# Side-chain swaps in a minibinder against a Hint domain-containing protein

A tryptophan on a β-strand is the only aromatic residue at this binding site, which it shares with aliphatic side chains and charged loops. The target is a Hint domain-containing protein from Rhodobacterales, and the binder is a helical miniprotein of 74 residues. All structures and binding effects here are computed predictions, not measurements.

Target sequence: MSDDRRDLINAGTNSDSIDLKSADSERVSETISEQPRLKPGSQVVPCFTPGTMIATIKGERPAEDLREGDKVITRDNGIQEIRWAGKKTLNGKELTLDHHLKPVLIREGALGQGLPERDMLVSPDHRLLVANDKTALHFDEREVLVAAKHLVNNRGIEVKNAHSATYIHFLFDRHEVVLSNGAWSESFQPGTQSLAGMGKEHQDEILDLFPDLDTTKGRERHSVVRKSLKKIEALLLKQ

Starting binder: QRREAQREAWRMADRVALLSRSGSPSARRERSEAARELARFVRARRDSFDPDTRRVIELRAEGLGLYEIARALR

Structure prediction before any mutation:
């Protein structure tokens, strides 16, 4: 297990445990359960937190106030309506057990170019839009998506210890890029891992709205709209 | 193609907004040229934008906050 996964909370191991995805592995899962996505309902998906201001046609609105039908400004598809909104509050016990669920604080200006316009708190898997000379140089992409956890640095982007965290996410007809505290970032993308990371209740609600998401064709309609950087790729942006 | 036009217009608007925050004389000239370029781009591709989206992009490029933009759209 790696040292973070091995410390006091999760007892991680020294190996990549991908092969242990078998459905009936109760006796085995205790030795390699370092992957949060192997325990549905215990993972955090890309989310905003309360107080994050989302750009809508009615101005900036707090994320916690947005509901199905609200019209949001998107970078790719003009004005789009929220099709589903979800919220989940993790208490201190849950955050202590799964430290990778802790939110990431992005201070005003820490993304460069004066952005975000205000401090922003997001889930660790929430992806921010990054567009600069380095993305063009290293990836031949004008714009990429990078998870907040991969942007953590010593210059204003840090994991925040919180006694509770409320996570809010929005689903549109497609994966979208929206303005949050003035910075472009993603909407919820319903994929295999992100759906598995949600509670059963939310999975059922989403599948009621988009029943074809259990098929390859349905998931392609919601495919990610930019290259999403892996951790090692994101290191190239920090140089 | 409609998505690409929207992405490009937003990149242009983002650049105009960035230059607006600079304040230097050269940035003001660059901002003015970039704003005109954005206006021509959007005008040439009117079918790629609904009217509200076009207006939001233009107002954002002029430096208006989203609250002010919402008022202007009413």
């Amino acid at each position: 297990m790696s040292d973070d996964r091995r410390d006091l909370i999760n007892a991680g191991t020294n190996s990549d445990s991908i092969d242990l995805k078998s459905a009936d592995s109760e006796r085995v899962s205790e030795t390699i359960s370092e992957q949060p996505r192997l325990k549905p309902g215990s993972q955090v998906v890309p989310c905003f937190t309360p107080g994050t201001m989302i750009a809508t046609i009615k101005g900036e609105r707090p994320a916690e106030d947005l509901r199905e039908g609200d019209k949001v400004i998107t970078r790719d598809n003009g004005i789009q309506e929220i099709r589903w909104a979800g919220k989940k509050t993790l208490n201190g016990k849950e955050l202590t057990l799964d430290h990778h669920l802790k939110p990431v604080l992005i201070r005003e200006g820490a993304l460069g170019q004066g952005l975000p316009e205000r401090d922003m708190l997001v889930s660790p898997d929430h992806r921010l839009l990054v567009a600069n000379d380095k993305t063009a140089l290293h990836f031949d992409e004008r714009e990429v998506l990078v998870a907040a956890k991969h942007l953590v640095n010593n210059r204003g982007i840090e994991v925040k210890n919180a006694h509770s965290a409320t996570y809010i996410h929005f689903l549109f007809d497609r994966h979208e890029v929206v303005l949050s505290n003035g910075a472009w970032s993603e909407s919820f993308q319903p994929g295999t891992q992100s759906l598995a990371g949600m509670g059963k209740e939310h999975q059922d609600e989403i599948l009621d709205l988009f029943p074809d998401l259990d098929t390859t064709k349905g998931r392609e309609r919601h495919s990610v709209v930019r290259k999403s950087l892996k951790k090692i790729e994101a290191l190239l942006l920090k140089q | 193609q409609r998505r690409e036009a929207q992405r490009e217009a937003w990149r242009m608007a983002d650049r105009v907004a960035l230059l607006s925050r600079s304040g230097s004389p050269s940035a003001r000239r660059e901002r003015s040229e970039a704003a005109r370029e954005l206006a021509r781009f959007v005008r040439a591709r009117r079918d790629s934008f609904d009217p509200d989206t076009r207006r939001v992009i233009e107002l954002r490029a002029e430096g208006l906050g989203l609250y002010e933009i919402a008022r202007a759209l009413r």

Each trial alters the working design, the best binder so far, which is replaced only when a variant improves on it.

## Trp10Tyr + Arg60Asn

The binder's Trp10, in helix 1, rests against target Ile73, Arg75 and Trp184, while Arg60, in helix 3, pairs with target Glu117. If both swaps are introduced, the predicted verdict for binding is impairment. Tyr10 no longer reaches Ile73, and Asn60 has no lasting partner. Either loss could be responsible.

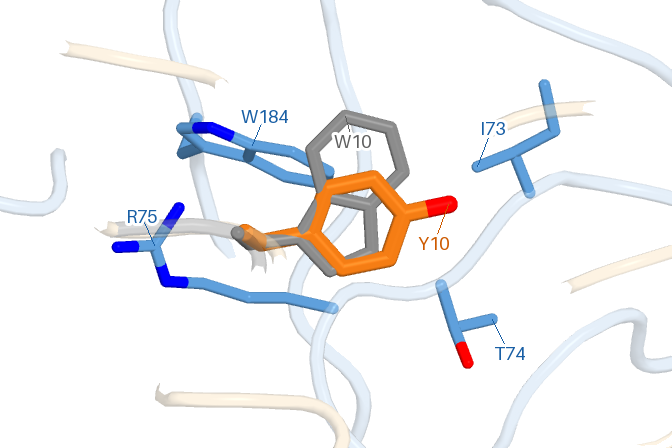
Trp10Tyr beside target Ile73, Arg75 and Trp184, with the old side chain gray, the new one orange and target residues blue. In every panel, a dashed line is a polar contact in that particular model; the text counts only contacts that most of the models share.

## Arg11Lys

Arg11, in helix 1, lies against target Arg142 and Glu143, forming a salt bridge with the latter. Versus the working design, the lysine variant is probably a much weaker binder. The packing and bridge vanish, as does binder Glu8's bridge to Arg142. Arginine's flat guanidinium can stack on another arginine, whereas lysine seems to retain only the repulsion.

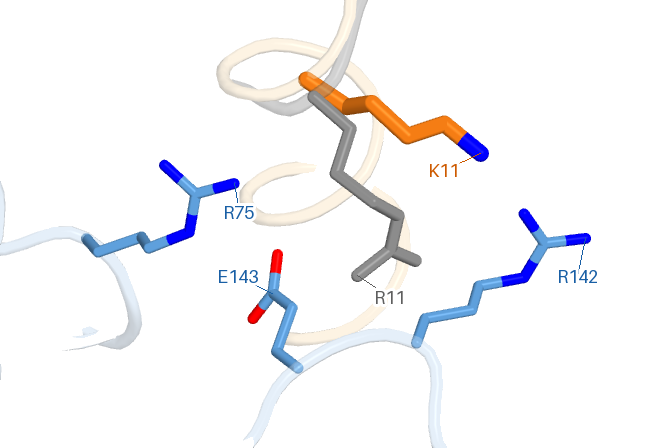
Arg11Lys with target Arg75, Arg142 and Glu143.

## Arg21Ser

Arg21, in helix 1, hydrogen-bonds to the backbone of target Gln113. Scored with serine, the predicted verdict is neutral, so arginine stays. Ser21 makes no persistent contact, suggesting that this peripheral bond contributes little.

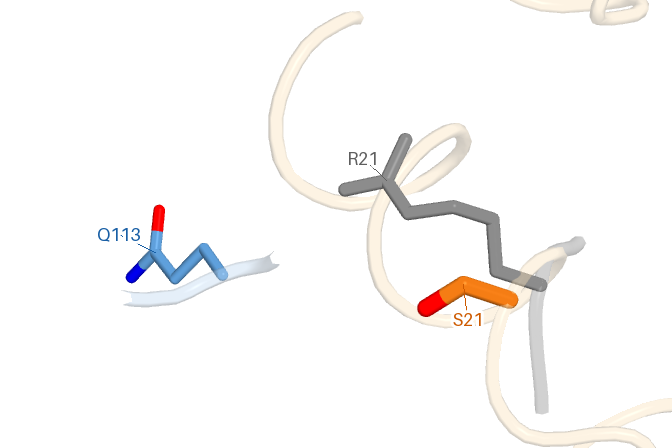
Arg21Ser with target Gln113.

## Gln6Lys + Glu33Arg

Gln6, in helix 1, touches target Asp76 and hydrogen-bonds to the Gly78 backbone; Glu33, in helix 2, has no stable target contact. With both swaps, the expected verdict is severe impairment. Lys6 bonds to the Asp76 backbone, Arg33 finds no partner, and binder Arg3, Arg7 and Thr53 lose packing along this target loop. A poorer fit there is plausible, though neither swap is isolated.

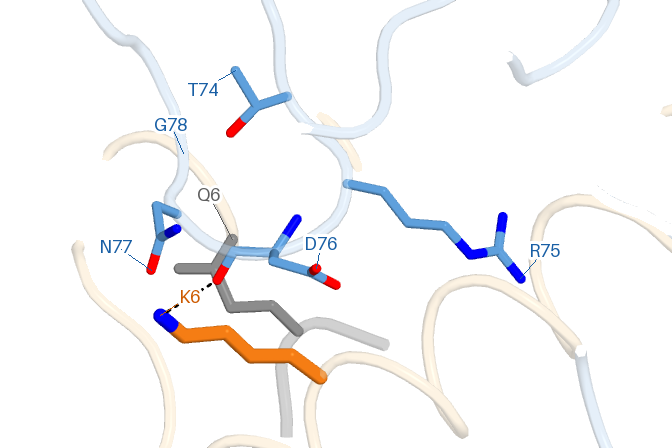
Gln6Lys along the target loop from Thr74 to Gly78.

## Glu8Ala

Glu8, in helix 1, forms a salt bridge with target Arg142. Versus the working design, the alanine variant probably binds about equally well, and it is not adopted. The bridge disappears, perhaps cheaply because water competes for exposed charges.

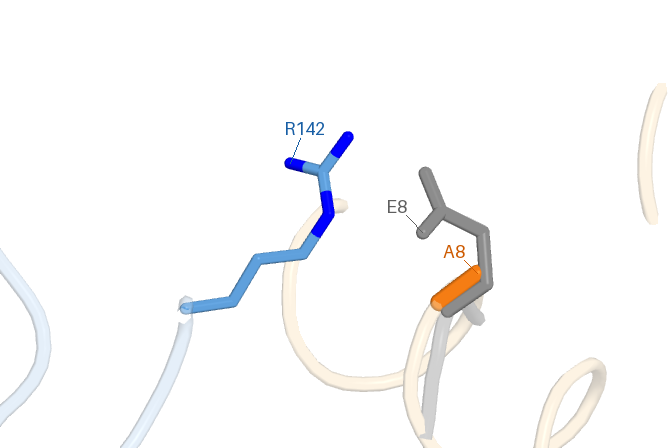
Glu8Ala with target Arg142.

## Thr53Ser

Thr53, in helix 3, sits against target Gly78. Scored with serine, the predicted verdict is a gain, and the swap joins the working design. Ser53 only grazes Gly78 and Ile79, so the contacts offer no clear explanation. Removing a methyl group may ease crowding.

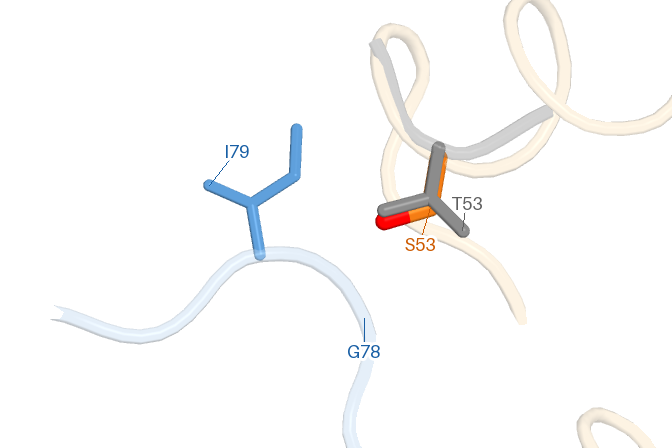
Thr53Ser with target Gly78 and Ile79.

## Leu66Ala

Leu66, in helix 4, covers target Ala55, Gly59 and Glu60. If alanine is introduced, binding is predicted to suffer badly. Only the Ala55 contact survives, and a methyl group is presumably too small to shield this surface from water.

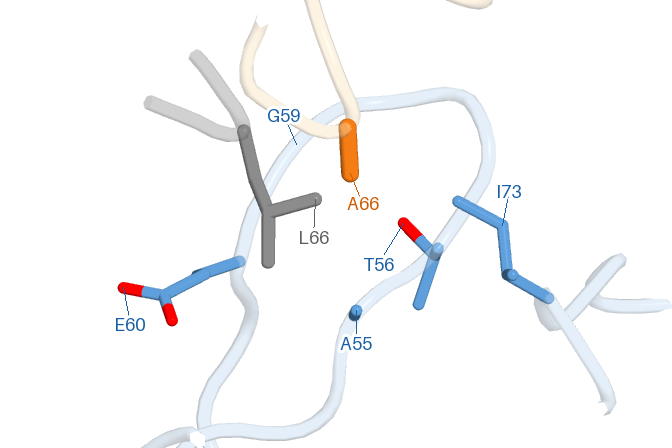
Leu66Ala with target Ala55, Gly59 and Glu60.

## Gln6Glu + Ser53Ala

Gln6 leans on target Asp76, and Ser53 brushes target Gly78 and Ile79. Versus the working design, this double variant is probably far weaker. It adopts a different pose, with Glu6 bridging to target Lys71 and Ala53 skimming Ile57 and Ile79. Repulsion between Glu6 and Asp76 could drive the move, but the lost hydroxyl may also matter.

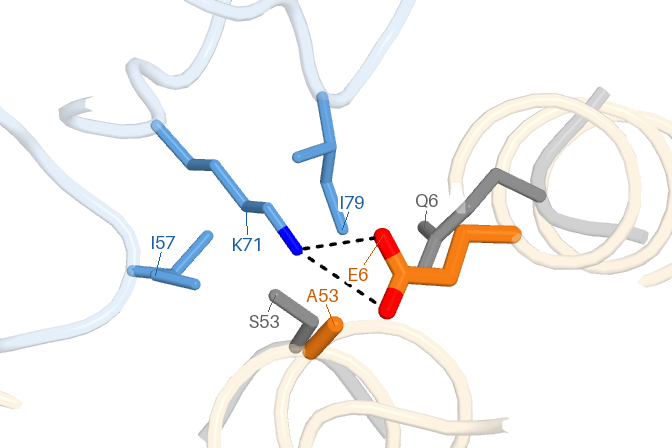
Gln6Glu + Ser53Ala with target Ile57, Lys71 and Ile79, the old binder overlaid on the new pose.

## Gln6Tyr

Gln6 again starts out against target Asp76. Scored with tyrosine, the computed verdict is a gain, and Tyr6 is carried forward. It spreads across Asp76, Asn77 and Gly78. A broad, uncharged ring seems well suited to lying along this loop.

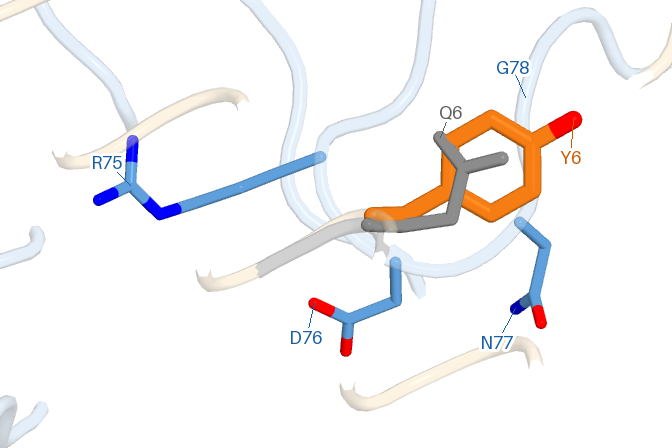
Gln6Tyr with target Asp76, Asn77 and Gly78.

## Tyr6Val

Tyr6 spans target Asp76 through Gly78. If valine takes its place, the predicted verdict is impairment. Val6 hardly reaches Arg75 and Asp76, and nearby contacts rearrange, with binder Arg7 losing its packing against Asp76. The loop apparently needs more reach than a short, branched side chain offers.

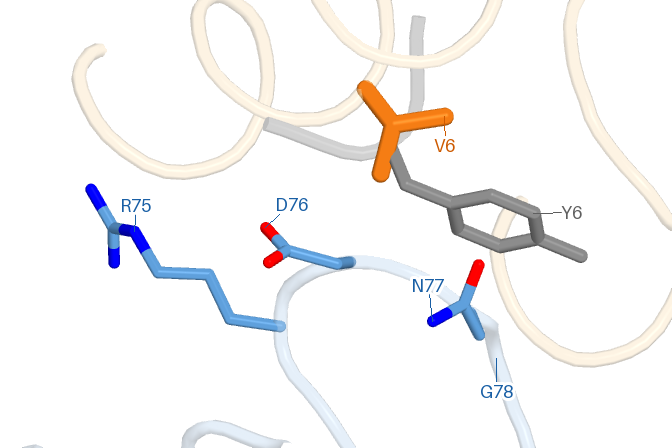
Tyr6Val with target Arg75, Asp76, Asn77 and Gly78.

## Trp10Ile

Trp10 contacts target Ile73, Arg75 and Trp184. Versus the working design, the isoleucine variant probably binds much more weakly. Ile10 keeps only Arg75, and binder Arg7 lets go of the Val225 backbone and its packing against Arg226. The large indole likely spans a surface that neither isoleucine nor tyrosine can cover.

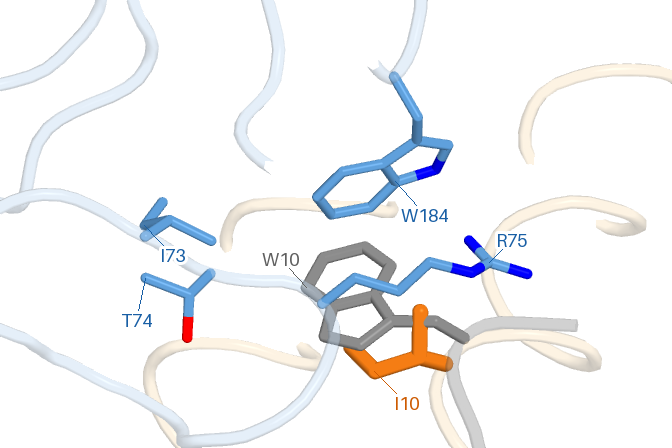
Trp10Ile with target Ile73, Arg75 and Trp184.

## Ala70Asp

Ala70, in helix 4, nestles against target Lys58. Scored with aspartate, the predicted verdict is a loss. Asp70 still touches the lysine but forms no salt bridge, so it may pay for shedding water without gaining a charge partner.

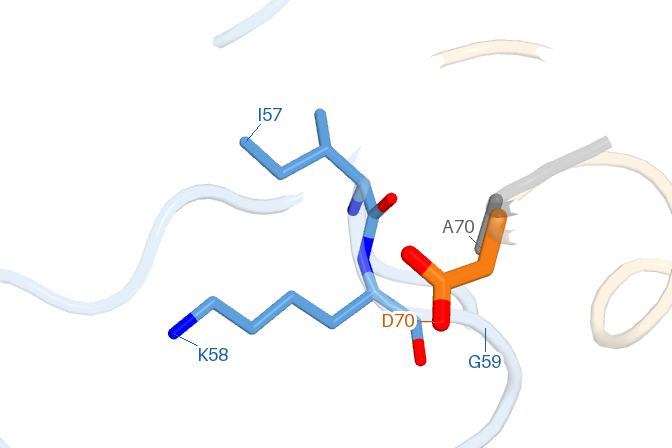
Ala70Asp with target Ile57, Lys58 and Gly59.

## Arg11Trp + Leu18Thr

Arg11 engages target Arg142 and Glu143, while Leu18, further along helix 1, rests on target Gln113. If both are swapped, the expected verdict is heavy impairment. No reliable pose emerges, so new contacts cannot be assigned. Losing Arg11's salt bridge would fit the lysine result, but Thr18 may share the blame.

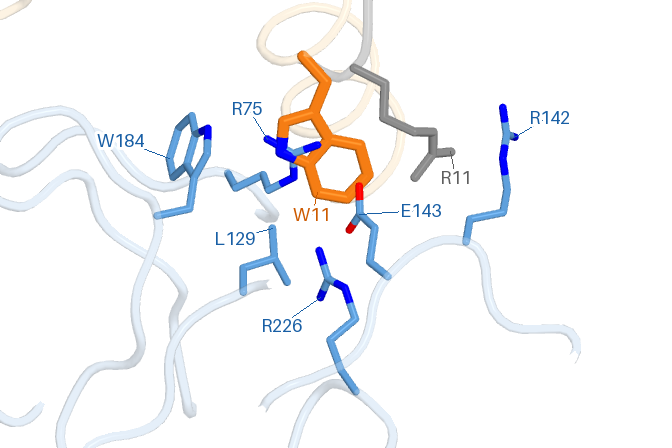
Arg11Trp near target Arg75, Arg142 and Glu143, the variant overlaid on the earlier design's pose.

## Arg3His

Arg3, at the start of helix 1, lies on target Asp76. Versus the working design, the histidine variant is probably much the weaker binder. The pose shifts as His3 packs and hydrogen-bonds with target Glu81 and Asp173, while binder Val56 leaves Ile73 and Leu66 leaves Gly59. These new bonds seem to come at the expense of the wider fit.

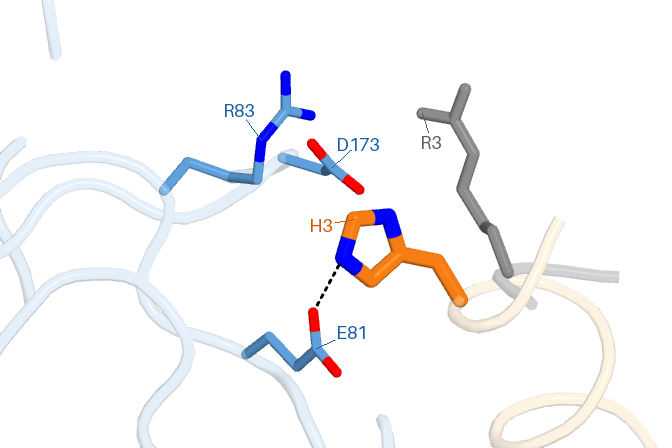
Arg3His with target Glu81, Arg83 and Asp173, the old binder overlaid on the new pose.

## Arg7Trp + Ser53Phe

Arg7, in helix 1, bridges to target Asp76, bonds to the Val225 backbone and lies against Arg226. Ser53 now hydrogen-bonds to the backbone of target Ile79. Scored together, the swaps give a large predicted loss. The binder shifts, Trp7 makes only glancing contacts, and Phe53 presses on Ile79. Binder Arg11 loses its salt bridge, and Asp14 its bond to target Trp184. Either bulky ring could be displacing the binder.

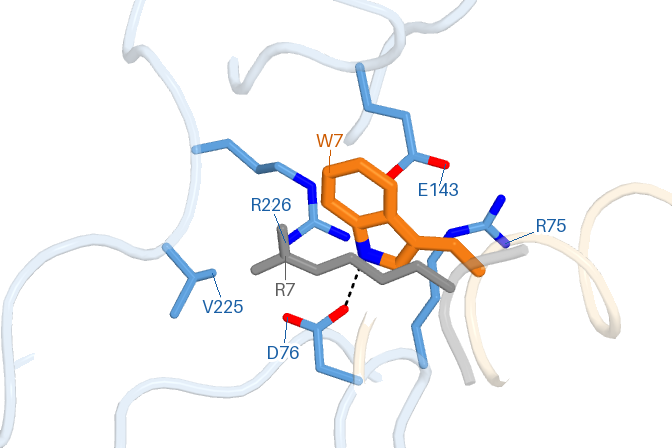
Arg7Trp with target Asp76, Val225 and Arg226.

## Arg60Tyr + Tyr67Asn

Arg60 pairs with target Glu117, and Tyr67, in helix 4, just brushes target Gly59. If both swaps are introduced, the predicted verdict is improvement, and both are kept. Tyr60 trades the bridge for a faint contact with target Leu179, while Asn67 hydrogen-bonds to the Glu60 backbone. That bond may help, but the two contributions cannot be separated.

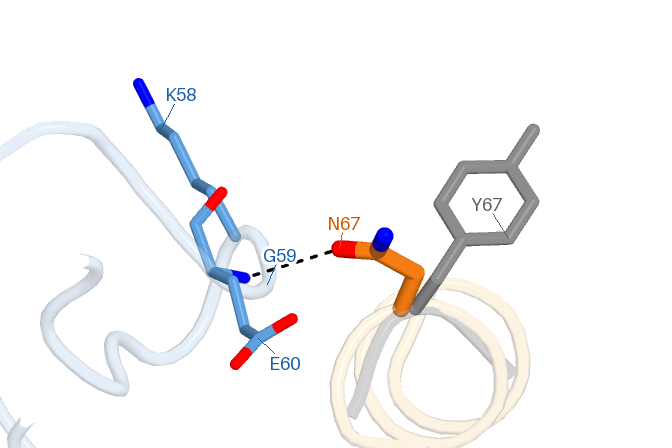
Tyr67Asn with target Lys58, Gly59 and Glu60.

## What this target wants

The best design carries Gln6Tyr + Thr53Ser + Arg60Tyr + Tyr67Asn. It is predicted to bind far better than the start, with a confidently modelled interface.

Final binder: QRREAYREAWRMADRVALLSRSGSPSARRERSEAARELARFVRARRDSFDPDSRRVIELYAEGLGLNEIARALR

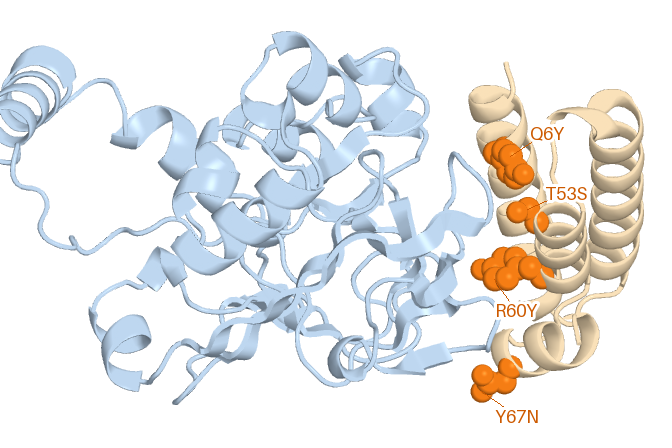
The final complex, with the target pale blue, the binder pale orange and side chains that differ from the start as orange spheres.

The predictions favor an interface built on helix 1, with tryptophan at position 10 against target Ile73, Arg75 and Trp184, and tyrosine at 6 along the Asp76 loop. They favor arginine at 3 beside target Asp76 and at 11 beside Arg142 and Glu143. Binder Arg7 and Asp14 also look important, though Arg7 is changed only in a pair and Asp14 is untested.

Elsewhere, the models prefer a small serine at 53, a hydrophobic leucine at 66 and alanine over aspartate at 70, with Tyr60 and Asn67 supported only together. The polar contacts from binder Glu8 and Arg21 appear dispensable. The predictions argue against shrinking Tyr6, Trp10 or Leu66, treating lysine as equivalent to Arg11, and accepting new contacts that pull the binder out of its pose.